# Changing a minibinder against 7-methyl-GTP pyrophosphatase

The target is 7-methyl-GTP pyrophosphatase from Cellvibrionales.

Target sequence: MLASSSPYRKALLERLGIPFETATPGVNESSLPMEVPEELSVRLATDKALTCAKPGFVVVGSDQVAMLGDVQLHKPGSFHAARDQLLAMSGASLRFFTALSVLDTDTAAQFTEVIITNVVMRDYSLAEVERYIAHDQPLDCAGAFKWEAMGIAMIERIDSSDPTALEGLPLIALSKVLRDLGFLVP

Starting binder: MRRIVRIRLFKHGGLIYFFLKFEKGGRRFVFFMRSTPEAFLEDVKNVENFLRFFSEDDRRLMRRALEEFLKKVEREPESLLIEYEMVQ

Predicted complex (target, then binder):
Amino acid sequence: MLASSSPYRKALLERLGIPFETATPGVNESSLPMEVPEELSVRLATDKALTCAKPGFVVVGSDQVAMLGDVQLHKPGSFHAARDQLLAMSGASLRFFTALSVLDTDTAAQFTEVIITNVVMRDYSLAEVERYIAHDQPLDCAGAFKWEAMGIAMIERIDSSDPTALEGLPLIALSKVLRDLGFLVP
Amino acid sequence: MRRIVRIRLFKHGGLIYFFLKFEKGGRRFVFFMRSTPEAFLEDVKNVENFLRFFSEDDRRLMRRALEEFLKKVEREPESLLIEYEMVQ
């Protein structure tokens, strides 16, 4: 079971070729005052899996926190917010924390891993930003870009051990956990 | 060859939040536990059992962190933080 309403995470899990259901997790996604970004991602991924726990299921929860320095990046939601966010990111280094939490409901075993993706944005102009937003409409993505679409053209460098973590679900880590649980992947 | 990277405990909204970041085979994992103050001593037994796969030095570090937290939780407001981080 995938504990997510994200179409991006659903599409990613489909690549592993195993049958699954989806469920919408009802979790409060607000940060806690003492919580650092990595801990926020872990707690939310864990709570998503736990709230969707169902006998006979392995439940997959995931969450992603994007940071520009000490500032958490959120989904921009509008053209103007996306433009302002991308301009603030020009030439900067970003850090994405993608937590993966996998719950075996029958054994109560829980596996939690965090993948850190470092992204260096190239220097780009306002005109390039506006053309990019018009093309990809990245209004529902934290950081206002889709690297898997045209957003790759706004990037100088990506450092990741698990490339699909940046898209929202770390498939290298997930496939390993699923094999450890007895799934054929492949 | 599990190795502790960071231990963080804090209290918020009447709950205790425990995060243990550790390394195994070059990969980074986080053990997360949320507990009420009443249940915390029993829940800590699960942490101690989890640490049986760690070095004796790591187990001593965890006991020190837990002892410091328990001493402070009786005297501190809800924003109490205990943090231990290994520099490598």

All structures and changes in binding described here are computed predictions, not laboratory measurements.

## 1. Arg6Asn, Arg27Gln, Arg28Ile

Combining Arg6Asn in strand 1 with Arg27Gln and Arg28Ile in strand 3 lowers predicted affinity, so the starting binder remains the working design. Positions 6 and 27 lose their salt bridges to target Glu38 and Glu113, respectively. Ile28 keeps the hydrogen bond to target Val114, which needs only backbone atoms, so the lost charge pairs are the likelier cause.

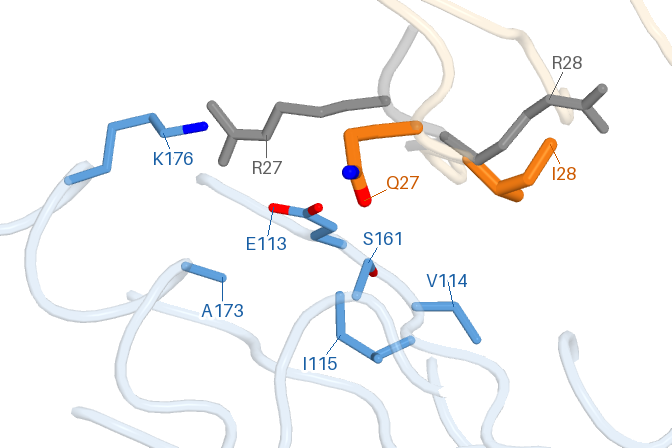
Arg27Gln and Arg28Ile near target Glu113, Val114 and Lys176, with old side chains gray, new ones orange and target residues blue. In every panel, a dashed line is a polar contact in that particular model; only those that persist from model to model count as bonds in the text.

## 2. Arg27Glu

Arg27Glu alone ranks lower than the working design. Arginine pairs with target Glu113 while lying near the positive target Lys176. Glutamate removes that repulsion but puts a negative charge beside Glu113, apparently a poor exchange.

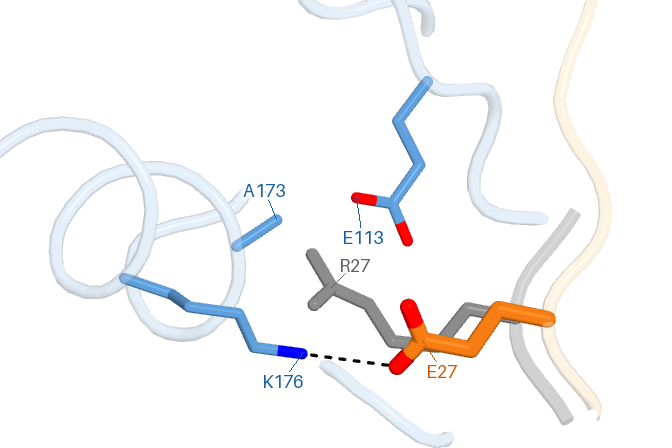
Arg27Glu with target Glu113, Ala173 and Lys176.

## 3. Lys21Arg, Arg27Ile, Arg28Phe

With Lys21Arg, Arg27Ile and Arg28Phe, predicted affinity is lower. In strand 2, Arg21 preserves the salt bridge to target Glu38. However, Ile27 cannot pair with target Glu113, and Phe28 only grazes target Val114, without the backbone hydrogen bond. Either loss could contribute.

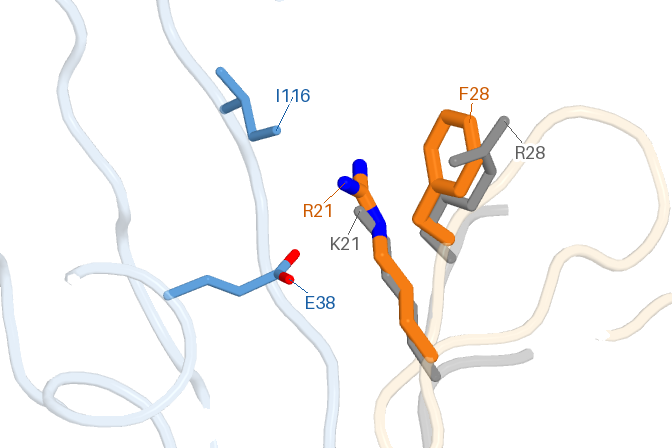
Lys21Arg and Arg28Phe with target Glu38 and Ile116.

## 4. Arg34Leu, Ser79Gln, Leu81Met

The mutant carrying Arg34Leu, Ser79Gln and Leu81Met ranks far lower and cannot be placed reliably on the target. In the working design, Arg34 in strand 3 pairs with target Asp47, while Leu81 in strand 4 rests on target Met34 and loop residue Ser79 brushes it. Losing the salt bridge is one plausible cause.

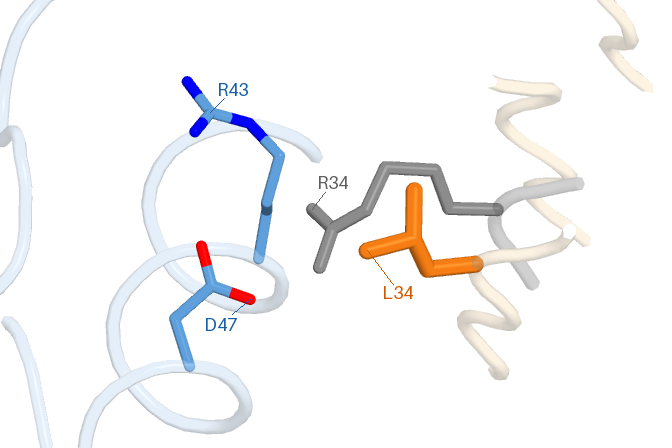
Arg34Leu with target Arg43 and Asp47.

## 5. Phe29His, Arg34Ala, Leu81Tyr

Together, Phe29His, Arg34Ala and Leu81Tyr give much lower predicted affinity and an uncertain binding position. The ring lying against target Glu113 becomes more polar, the bridge to target Asp47 is again removed, and the side chain beside target Met34 grows. Suspicion falls on position 34, though neither mutant isolates it.

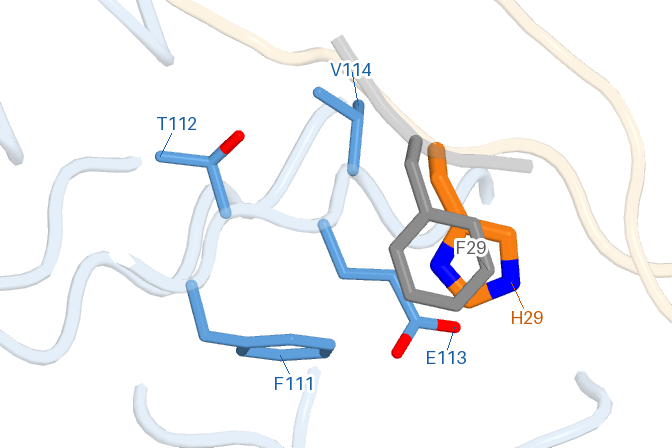
Phe29His beside target Phe111 through Val114.

## 6. Arg8Tyr

Arg8Tyr, in strand 1, ranks far higher and becomes the working design. Tyrosine keeps the hydrogen bond to the backbone of target Met34 and the packing against target Glu39, but gives up the salt bridge.

Its neighbors rearrange: binder Lys21 now pairs with Glu39, and binder Arg28 replaces Arg6 as a partner of target Glu38. The gain may owe more to this network than to the ring itself.

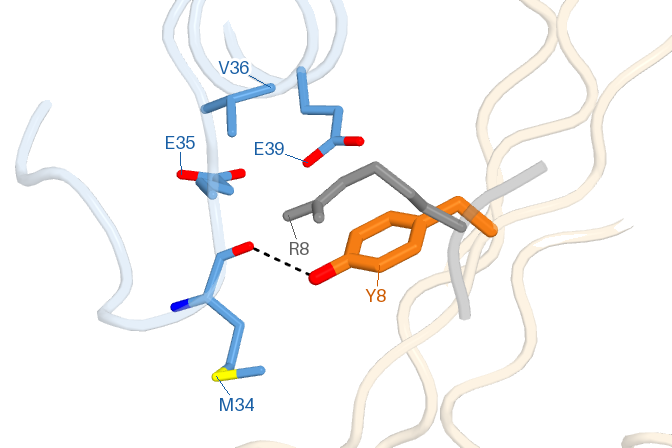
Arg8Tyr with target Met34, Glu35 and Glu39.

## 7. Tyr8Arg, Gly13Glu, Leu80Lys

Making Tyr8Arg, Gly13Glu and Leu80Lys leaves predicted affinity far below that of the new working design. Binder Arg8 and Arg6 pair with target Glu39 while binder Lys21 loses it, and Phe10 comes off target Met34. Loop positions 13 and 80 have no lasting target contact before or after, but that does not clear them of blame.

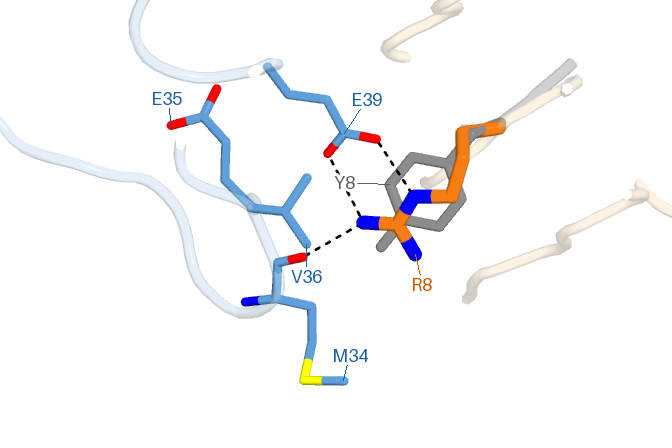
Tyr8Arg with target Met34, Glu35 and Glu39.

## 8. Met33Leu

The single change Met33Leu, in strand 3, ranks lower. Neither side chain holds a contact with the target, and binder Phe53 gains packing against target Asp180. The contacts do not explain the drop.

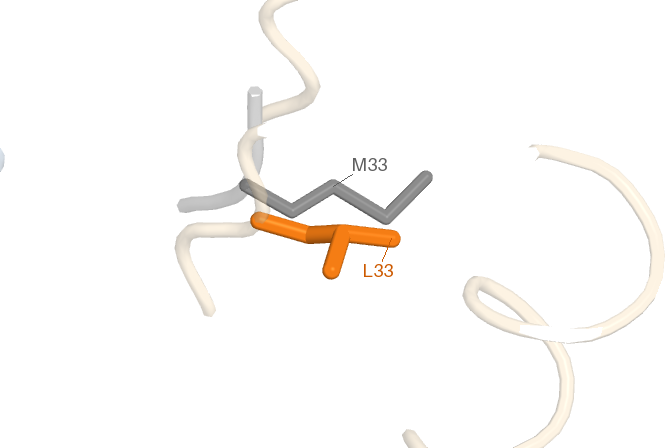
Met33Leu, with no target residue near enough to draw.

## 9. Phe31Tyr, Phe53Asp, Leu81Ile

Phe31Tyr, Phe53Asp and Leu81Ile lower predicted affinity sharply, leaving no dependable model of the complex. Beforehand, Phe31 lies against target Gln110 and Leu81 only skims target Met34. Phe53, in helix 1, covers target Ala109, Gln110, Phe111, Val177 and Leu181. Burying a charged aspartate on this largely nonpolar patch is probably costly.

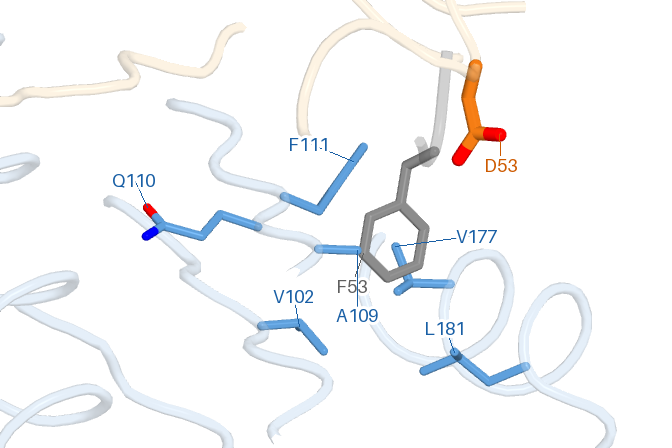
Phe53Asp laid onto the earlier design's pose, near target Phe111, Val177 and Leu181.

## 10. Phe29Gly, Phe31Trp, Arg52Lys

With Phe29Gly, Phe31Trp and Arg52Lys, the mutant ranks far lower, and its placement is uncertain. Glycine removes the ring covering target Phe111 and Glu113 and may loosen strand 3. Tryptophan adds bulk beside target Gln110, and lysine may not reproduce Arg52's hydrogen bond to the backbone of target Thr107. These effects cannot be separated.

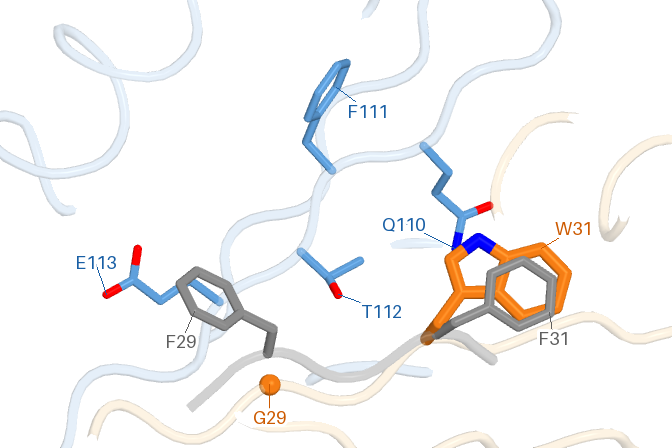
Phe29Gly and Phe31Trp beside target Gln110 through Glu113.

## 11. Tyr8Glu, Phe10Gln, Leu81Pro

After Tyr8Glu, Phe10Gln and Leu81Pro, predicted affinity is much lower. Glu8 loses the hydrogen bond to target Met34 and faces the like charge of target Glu39. Gln10 merely brushes the target loop where Phe10 covers Leu32, Met34 and Glu35. Pro81 makes no stable contact and may distort strand 4.

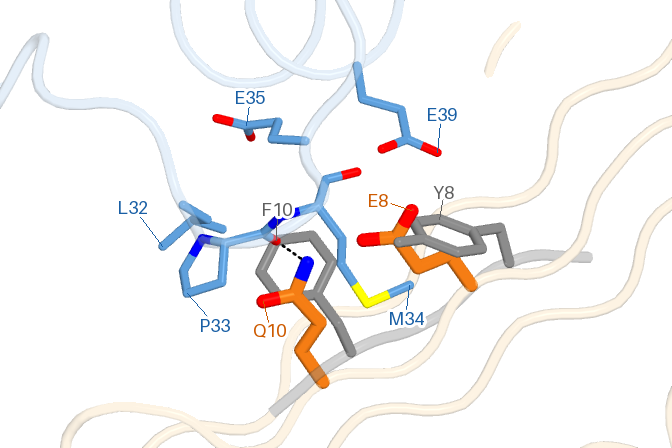
Phe10Gln and Tyr8Glu with target Leu32, Met34 and Glu39.

## 12. Leu80Lys

On its own, Leu80Lys ranks far lower, with no reliable binding position. Leu80 has no persistent target contact in the working design, so contacts offer no explanation. The result does suggest that this change could account for the fall in mutant 7.

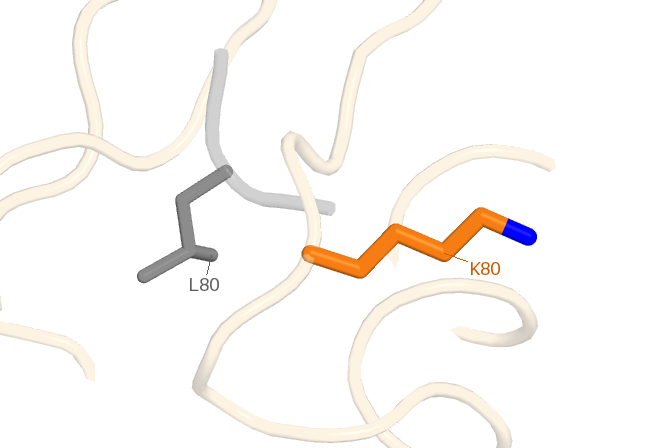
Leu80Lys laid onto the earlier design's pose, with no target residue near enough to draw.

## 13. Phe19Val

Phe19Val, in strand 2, gives far lower predicted affinity. Phenylalanine reaches Glu39 and Val42 on a target helix, whereas valine seems too short. Binder Phe10 also loses target Met34, and binder Tyr17 loses target Arg43, suggesting that the ring helps seat its neighbors.

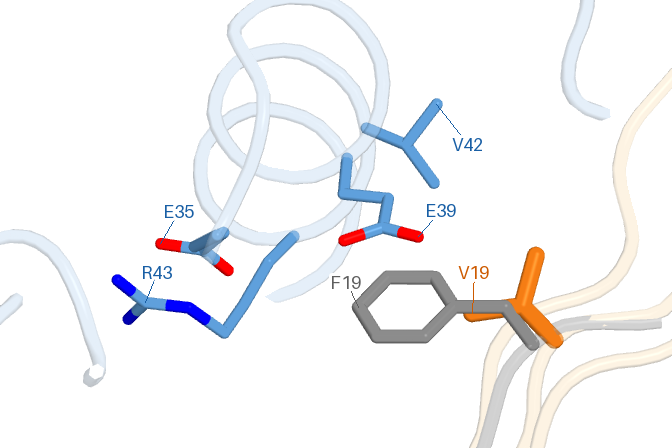
Phe19Val with target Glu39, Val42 and Arg43.

## 14. Phe53Tyr

Phe53Tyr ranks about level with the working design and is not kept. Tyrosine still covers target Ala109, Gln110, Phe111 and Val177, losing only Leu181. The patch appears to tolerate a hydroxyl when the ring remains.

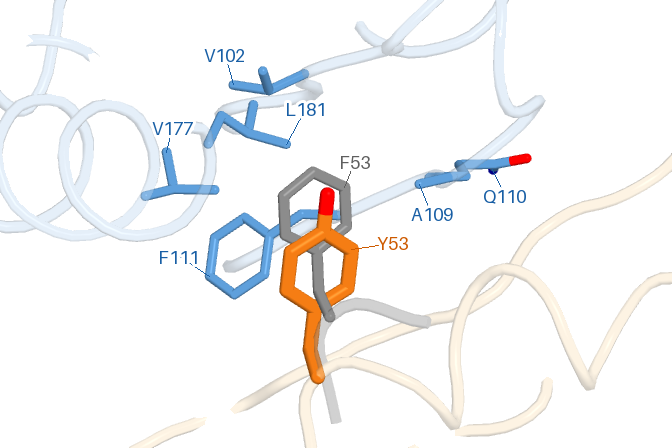
Phe53Tyr with target Ala109, Phe111, Val177 and Leu181.

## 15. Phe50Met, Phe53Leu, Phe54Leu

The combination of Phe50Met, Phe53Leu and Phe54Leu ranks much lower. Leu53 loses the whole patch that phenylalanine covers, and binder Phe29 slips off target Phe111. Hydrophobicity alone seems insufficient here. Phe50 only grazes target Gln110 and Phe54 has no regular contact, though both might support the binder's fold.

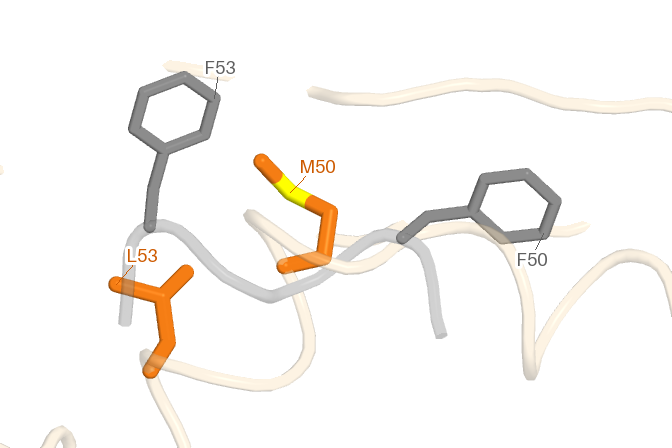
Phe53Leu and Phe50Met, with the old binder laid onto the new pose and no target residue near enough to draw.

## 16. Arg27Val, Phe50Leu, Phe53Met

Arg27Val, Phe50Leu and Phe53Met bring predicted affinity far lower. Val27 touches target Glu113 without a salt bridge, and neither Leu50 nor Met53 stays in contact with the target. This again fits a need for a ring at 53, although the other changes may share the blame.

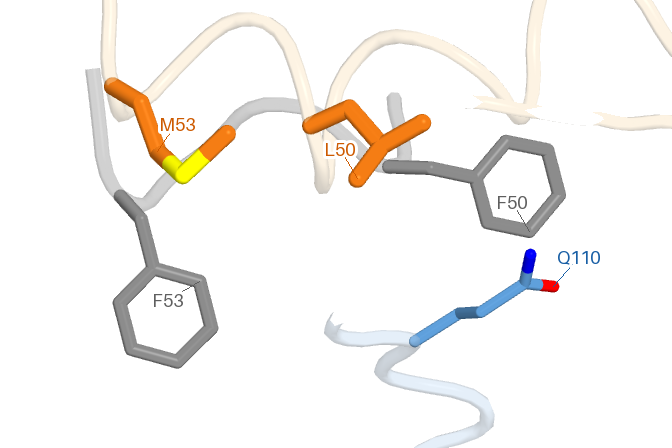
Phe53Met and Phe50Leu near target Gln110, with the old binder laid onto the new pose.

## 17. Ile4Thr, Tyr8Arg, Met33Leu

With Ile4Thr, Tyr8Arg and Met33Leu, predicted affinity is higher, and all three enter the working design. Arg8 keeps the hydrogen bond to target Met34 and regains its salt bridge to target Glu39, this time without displacing binder Lys21, which may help.

Positions 4 and 33 make no lasting target contact before or after. Since Met33Leu alone ranks lower and Tyr8Arg undoes an earlier gain, the effects appear to depend on context, and no single change can take the credit.

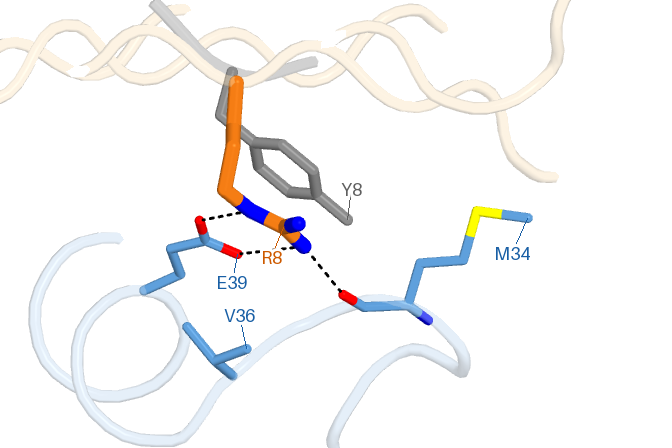
Tyr8Arg with target Met34, Val36 and Glu39.

## What this target wants from a binder

Mutant 17 is the best design overall. It ranks far higher than the start, yet differs from it only by Ile4Thr and Met33Leu, which presumably act indirectly.

Final binder: MRRTVRIRLFKHGGLIYFFLKFEKGGRRFVFFLRSTPEAFLEDVKNVENFLRFFSEDDRRLMRRALEEFLKKVEREPESLLIEYEMVQ

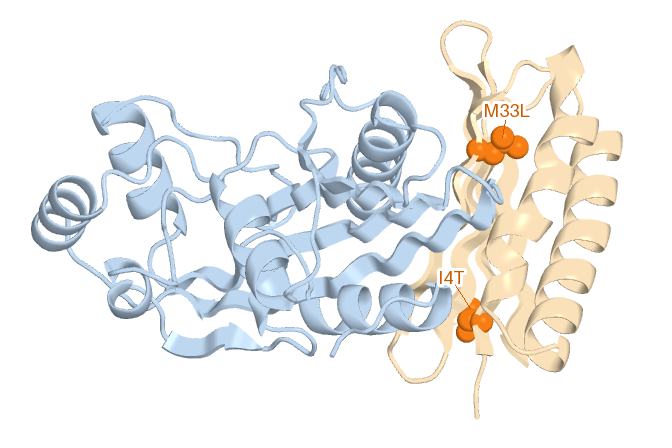
The final complex, with the target pale blue, the binder pale orange and side chains that differ from the start as orange spheres.

The predictions favor a binder whose strand 3 forms backbone hydrogen bonds with target Thr112 and Val114, with aromatic side chains packed around it. Binder Phe19 lies on target Glu39 and Val42, and phenylalanine or tyrosine at 53 covers the patch around target Phe111 and Val177. Binder Phe10 and Phe29 also appear useful, though that evidence comes from combined changes.

They also favor positive charges facing the target's acids: binder Lys21 and Arg28 at Glu38, Lys21 at Glu39, Arg27 at Glu113, and Arg34 at Asp47. Position 8 suits arginine or tyrosine, depending on context, and both hydrogen bond to the backbone of target Met34.

The predictions argue against acids at binder positions 8, 27 and 53, smaller replacements for the interface rings, and lysine at 80. Positions with no direct contact deserve care too, since they can move predicted affinity either way.